The starting design is a 79-residue helical minibinder that finds no well-defined seat on its target, L-rhamnose 1-epimerase from Actinomycetes. Every structure and every change in binding described here is predicted by computation, and none is confirmed by measurement.

Target sequence: MTSDTPLTRACFQLRVKPERLAEYRERHAAVWPDMLRALKASGWNNYSLFVSDDGLLIGYVETPSLAAAQAAMAETEVNARWQAEMAEFFVDLDGAPDEGFLPLTEVFHLEDQLAALTDTADTADTEGTAR

Starting design: SRRERLKQQVYQQMLARRDDLLQERYRLRQEVKRAKEAAGNTEGAKAEAKRLRAEIDKAFREAVRATMETMDRQLAAIQ

Modelled complex:
Amino acid sequence: MTSDTPLTRACFQLRVKPERLAEYRERHAAVWPDMLRALKASGWNNYSLFVSDDGLLIGYVETPSLAAAQAAMAETEVNARWQAEMAEFFVDLDGAPDEGFLPLTEVFHLEDQLAALTDTADTADTEGTAR
Amino acid sequence: SRRERLKQQVYQQMLARRDDLLQERYRLRQEVKRAKEAAGNTEGAKAEAKRLRAEIDKAFREAVRATMETMDRQLAAIQ
Repeated sequence: MTSDTPLTRACFQLRVKPERLAEYRERHAAVWPDMLRALKASGWNNYSLFVSDDGLLIGYVETPSLAAAQAAMAETEVNARWQAEMAEFFVDLDGAPDEGFLPLTEVFHLEDQLAALTDTADTADTEGTAR
Repeated sequence: SRRERLKQQVYQQMLARRDDLLQERYRLRQEVKRAKEAAGNTEGAKAEAKRLRAEIDKAFREAVRATMETMDRQLAAIQ
């Protein structure tokens, strides 16, 4: 490895057809083992999908690069089969779901801000001088 | 430290570039979809849309590779 790139947080959305939500959830209750292994091998960490009652799907994942992780998945036969089966569930989607999602921008991360306090503000000293 | 702040700046530039690339792919794919629909969703329009999506995805992969190579060089230059 040329460098140890830190994990980034990535978030994206899609829309599931509301009338297909129950089946969508059932399909994700026990995802194919080969699909799980491919995701992990391709750099997907702490990956969750969330869905609202009206079909909003939010994906959250930690990865060195979401774009590189998706490219690695695109090389696998299992992903081709999975995306083909999942495409019918989504509203207004041309092509594979993992290529057509809407990326979302992170606007807040608590631990980053807490770490910045530890690095710069350092201290119980301003707090601790009051007895 | 100054060194850690410089590395963080490189990382933030990489995140901004990543976000730009993902948004650009999404925008271009939406344009392809709209053009297919405007042409009436004919078999010819669908075939053209598939070809254009493949070109968009190829350009995206190449841009991601270039971005990662640039980040690696910049991080290696920070002492």

Problem: The starting sequence is the first working design. What does K33→Y, in the binder's first helix, do to it?

Solution: The replacement is expected to reduce affinity and is dropped. A flexible, positive side chain becomes an aromatic ring, but neither version is placed reliably enough for contacts to explain the loss.

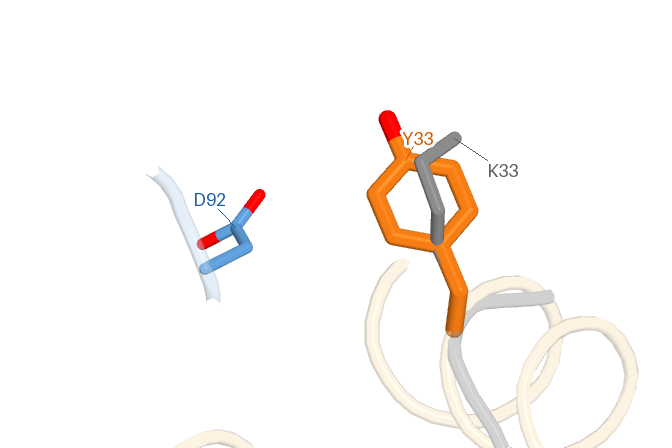
K33→Y near target D92, with the old binder laid onto the new pose, the old side chain gray, the new one orange and target residues blue. Only one of the repeated predictions is pictured each time, with dashes for its possible hydrogen bonds; only those that persist from model to model count as bonds in the text.

Problem: How does R25→Q, also in the first helix, fare?

Solution: Predicted affinity is about the same, so R25 stays. Glutamine is polar but uncharged, and with the binder's position still uncertain, the trial says little about this site.

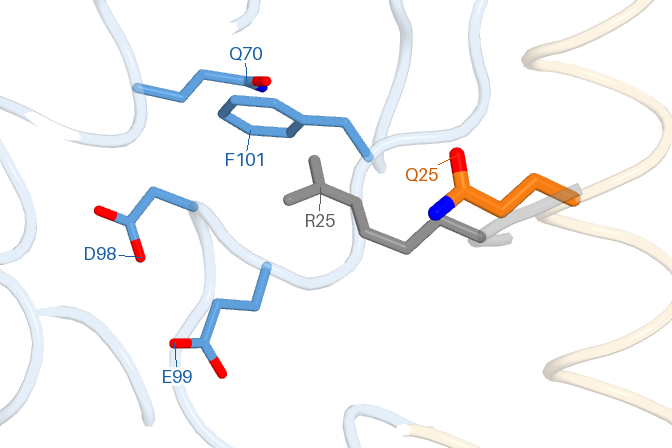
R25→Q with target Q70, D98, E99 and F101.

Problem: What follows from R53→K in the second helix?

Solution: Reduced affinity is expected, and R53 is kept. Lysine preserves the charge but offers fewer hydrogen-bond donors. Without a dependable pose, the cause remains open.

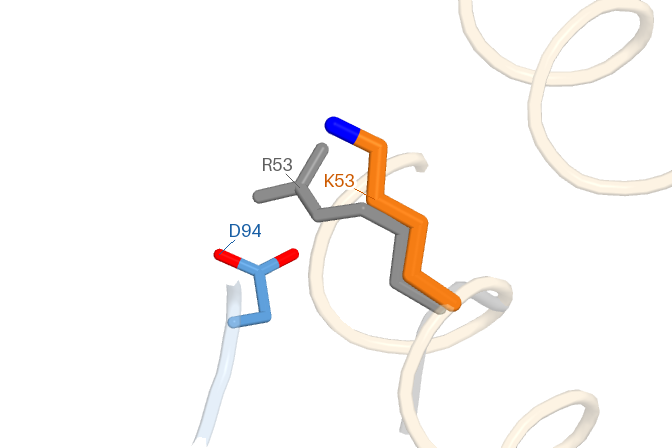
R53→K near target D94, with the old binder laid onto the new pose.

Problem: What if the first helix takes Y11→S and K33→H together?

Solution: The pair is expected to reduce affinity and is set aside. It removes a large ring at one site and most of the positive charge at the other. The binder remains unsettled, and neither replacement can be blamed alone.

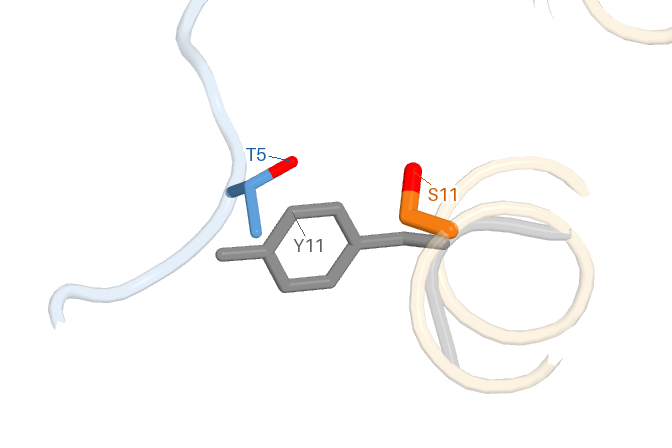
Y11→S near target T5, with the old binder laid onto the new pose.

Problem: What comes of F60→Y in the second helix?

Solution: This replacement is expected to enhance affinity greatly, and it enters the working design. The binder now takes a defined pose, with Y60 resting against A67 in a target helix. The added hydroxyl may suit a partly exposed site better than a bare ring, though that contact hardly explains so large a gain.

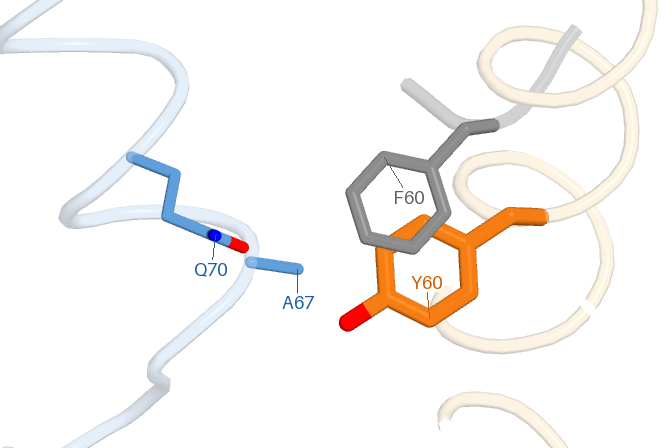
F60→Y with target A67 and Q70.

Problem: How do R18→G in the first helix and M71→F in the second act together?

Solution: They are expected to enhance affinity, and both are carried forward. Binder R18 gives up a hydrogen bond to the backbone of target R9, and G18 only grazes target A67. F71 brushes target T5, where M71 has no lasting partner.

The pose also shifts. Binder Y11 now meets target T5 and hydrogen-bonds to the P6 backbone, while binder M14 settles against target S65. Binder S1 and Y60 lose their contacts with target D119 and A67, respectively. The gain may come from this reseating, but the trial does not separate the replacements.

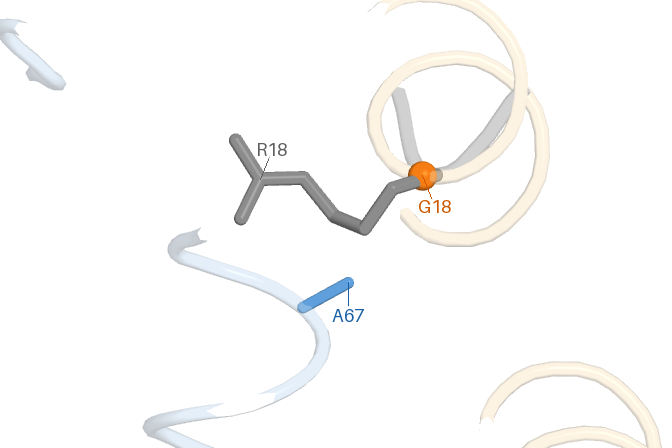
R18→G near target A67, with the old binder laid onto the new pose.

Problem: What is the effect of E43→P in the second helix?

Solution: Affinity is expected to hold level, and E43 remains. Neither residue steadily touches the target, and proline is often tolerated near the start of a helix. A salt bridge appears between binder R53 and target D94 without evident benefit.

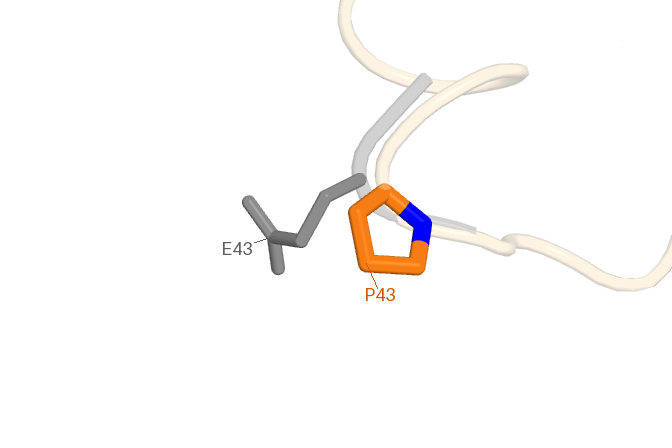
E43→P, with no target residue near enough to draw.

Problem: Farther along that helix, what does D57→S do?

Solution: A large enhancement of affinity is expected, so S57 joins the working design. Binder D57 holds a negative charge close to target E99, whereas the small, neutral serine hydrogen-bonds to it. Trading repulsion for a bond probably drives the gain. Neighbors engage too: binder R29 gains a hydrogen bond to the backbone of target A96 and contact with G100, and binder Y60 returns to target A67.

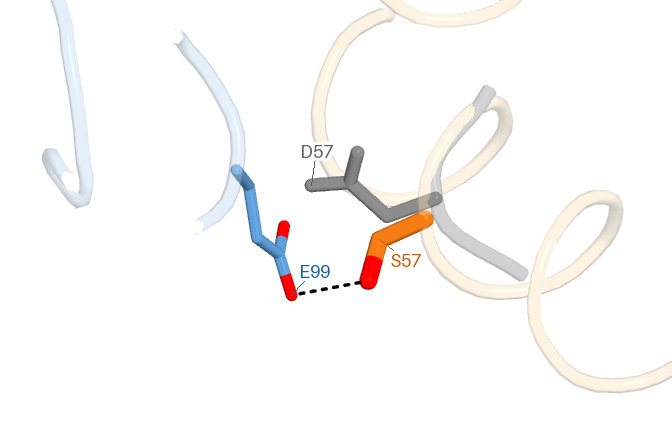
D57→S beside target E99.

Problem: How does the working design respond to K33→R?

Solution: Little change in affinity is expected, and K33 stays. The lysine lies against target loop residues D92 and D94. Arginine adds contact with target L93, plus a salt bridge and a backbone hydrogen bond to D92. Meanwhile, binder R29 loses its hold on target G100 and the E99 backbone, which may cancel the benefit.

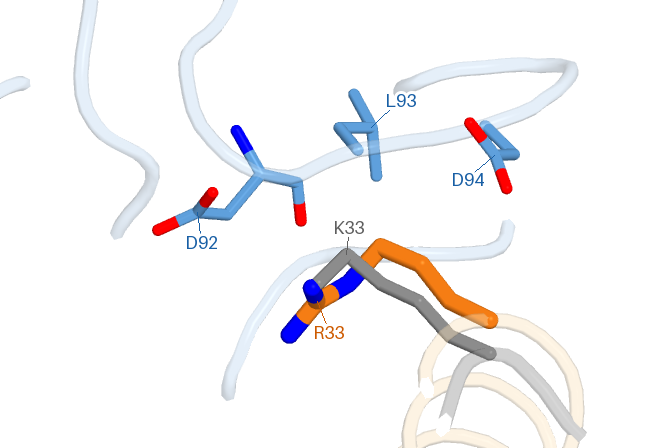
K33→R with target D92, L93 and D94.

Problem: What about Q8→R, early in the first helix?

Solution: Predicted affinity is essentially unchanged, so Q8 is retained. Neither side chain keeps contact with the target, which presumably leaves the added charge little to do.

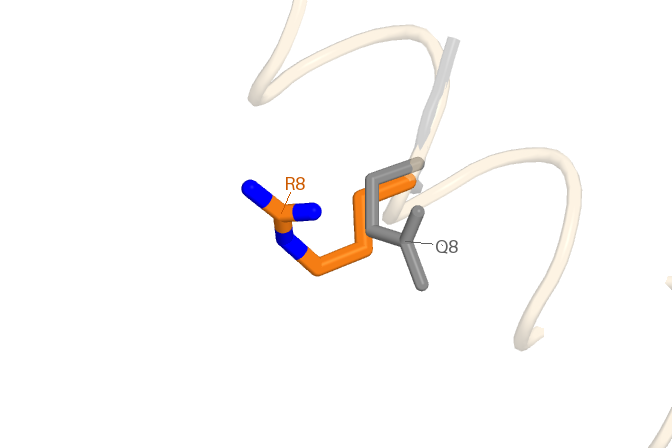
Q8→R, with no target residue near enough to draw.

Problem: What happens with Q23→F and K36→R, both in the first helix?

Solution: The pair is expected to leave affinity much as it is, and is not adopted. Binder F23 keeps the contact with target P103 but cannot make glutamine's hydrogen bond to its backbone. R36 preserves lysine's salt bridge to target D94, and binder R53 gains one there. Small gains and losses may balance.

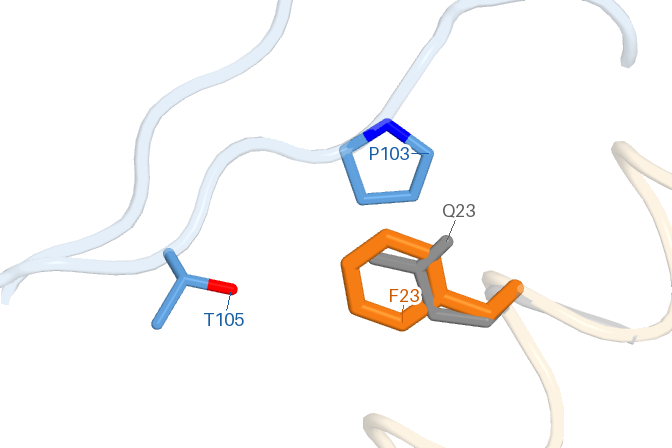
Q23→F with target P103 and T105.

Problem: How does Y11→Q compare with the working design?

Solution: Expected affinity is similar, and Y11 stays. The tyrosine lies against target T5 and P6 and hydrogen-bonds to the backbones of P6 and P64. Glutamine keeps only the interactions with P6, which appear to be enough here.

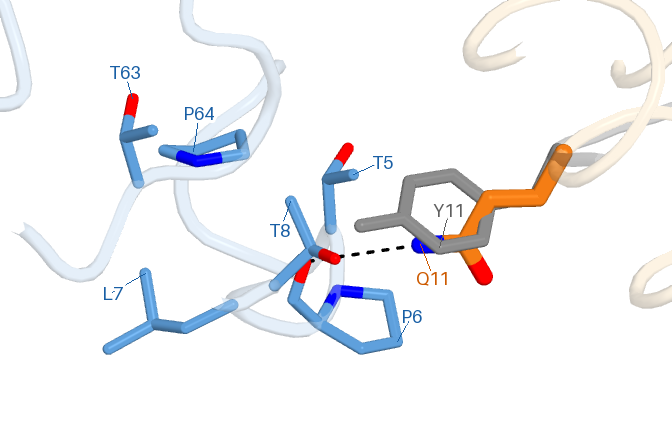
Y11→Q with target T5, P6, L7, T8, T63 and P64.

Problem: What does Q23→M do on its own?

Solution: No appreciable change in affinity is predicted, so Q23 remains. Methionine loses the hydrogen bond to the backbone of target P103 but touches both L102 and P103. Nonpolar contact seems able to stand in for that bond.

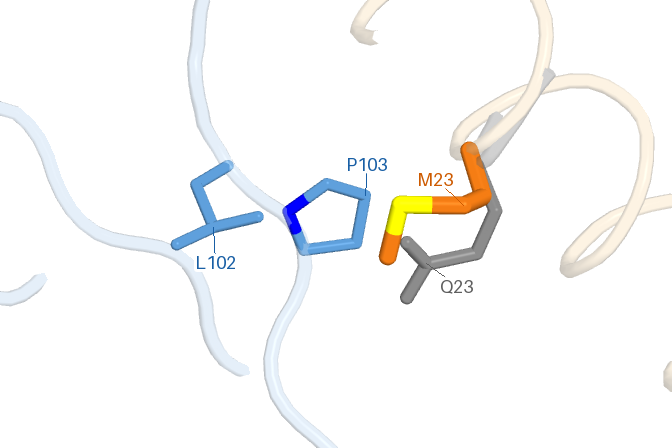
Q23→M with target L102 and P103.

Problem: What results from R25→I?

Solution: It is expected to reduce affinity, and R25 is kept. The arginine lies along target E99 and hydrogen-bonds to Q70 and the backbones of D98 and E99. Isoleucine still touches E99, but its side chain cannot make those bonds. Binder Y60 also trades contact with target A67 and A71 for a hydrogen bond to Q70. Losing arginine's bonds is the likely cost. The earlier, neutral glutamine trial differs in using a polar residue in a binder with no settled pose.

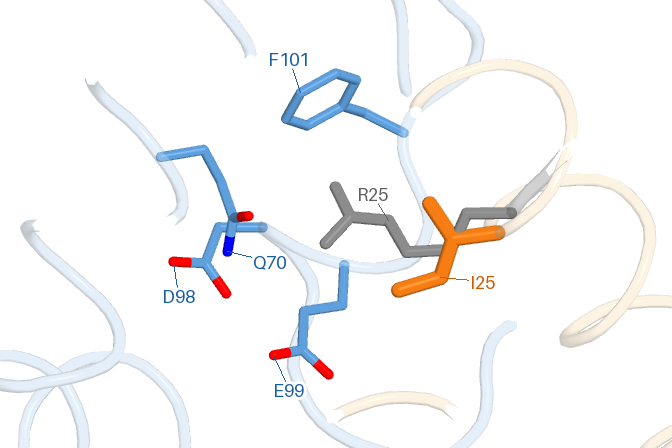
R25→I with target Q70, D98, E99 and F101.

Problem: What do Y26→I and R29→V, a turn apart in the first helix, do together?

Solution: Affinity is expected to be sharply reduced, and neither is kept. Binder Y26 spans target F101, L102 and P103, while I26 reaches only P103. Binder R29 forms a salt bridge with target E99 and hydrogen-bonds to the backbones of D94, A96 and E99, while V29 scarcely reaches D94. Binder L22 and Q23 lose contacts too, and a new salt bridge from binder R25 to target E99 does not compensate. The shorter side chains probably loosen the grip on this loop, though their separate shares are unknown.

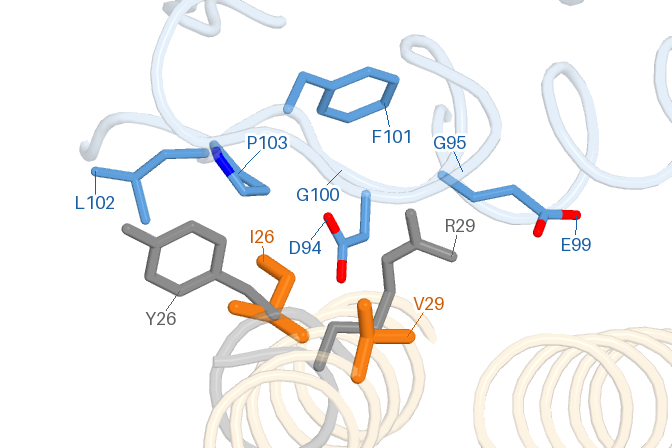
R29→V and Y26→I with target D94, G95 and E99 through P103.

Problem: What is the outcome of F71→I, late in the second helix?

Solution: Predicted affinity holds about steady, and F71 stays. Isoleucine loses the ring's contact with target M1. Binder Y11 also loses its hydrogen bonds to the target backbone, and binder L15 parts from target S65, suggesting that this end of the interface is forgiving.

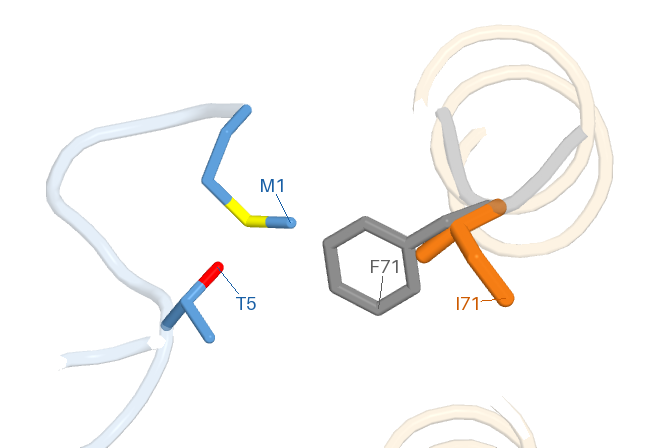
F71→I with target M1 and T5.

Problem: How do S57→M and M68→E, both in the second helix, fare?

Solution: Together they are expected to reduce affinity greatly, and both are dropped. Binder M57 touches target E99 without serine's hydrogen bond. E68 keeps methionine's contact with target A68 but loses M1, and binder Y11 and M14 lose interactions nearby. Bulk beside target E99 and charge against nonpolar A68 are both plausible costs, and the trial isolates neither.

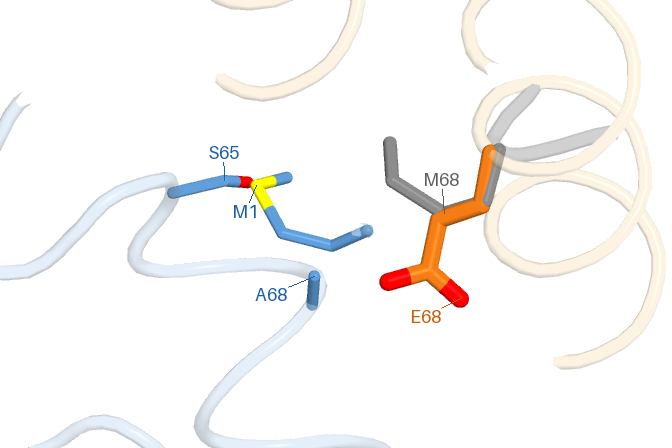
M68→E with target M1, S65 and A68.

The best design overall carries R18→G, D57→S, F60→Y and M71→F. It is expected to bind far more strongly than the start, through a confidently modelled interface.

Final design: SRRERLKQQVYQQMLARGDDLLQERYRLRQEVKRAKEAAGNTEGAKAEAKRLRAEISKAYREAVRATMETFDRQLAAIQ

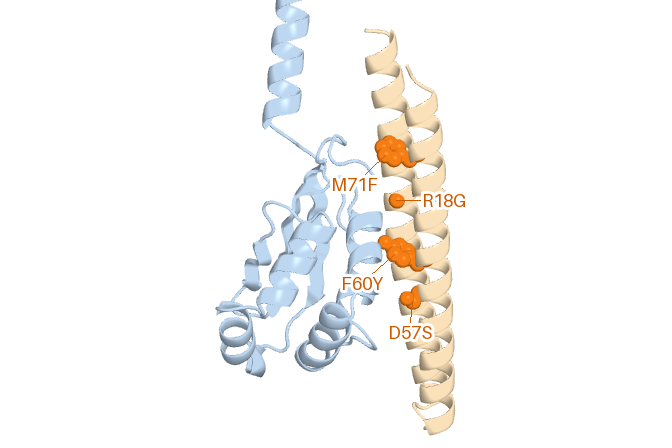
The final complex, with the target pale blue, the binder pale orange and side chains that differ from the start as orange spheres.

The predictions favor a binder that meets the target's acidic stretch from D92 to E99 with positive charges and hydrogen-bond donors. Binder R25 and R29 bond to its backbone, supported by K33, K36 and R53, while a small, neutral hydroxyl at position 57 suits target E99. Next to this patch, binder L22 and the aromatic Y26 cover target F101 to P103.

Along the target helix bearing A67, A68 and A71, the predictions favor tyrosine over phenylalanine at binder position 60, with nonpolar V64 and M68 alongside. Binder positions 8, 23, 43 and 71 appear tolerant, and position 11 accepts glutamine. The predictions argue against an acid facing target E99, short nonpolar residues in place of the binder's R25, Y26 and R29 cluster, and bulk at position 57 combined with negative charge at 68.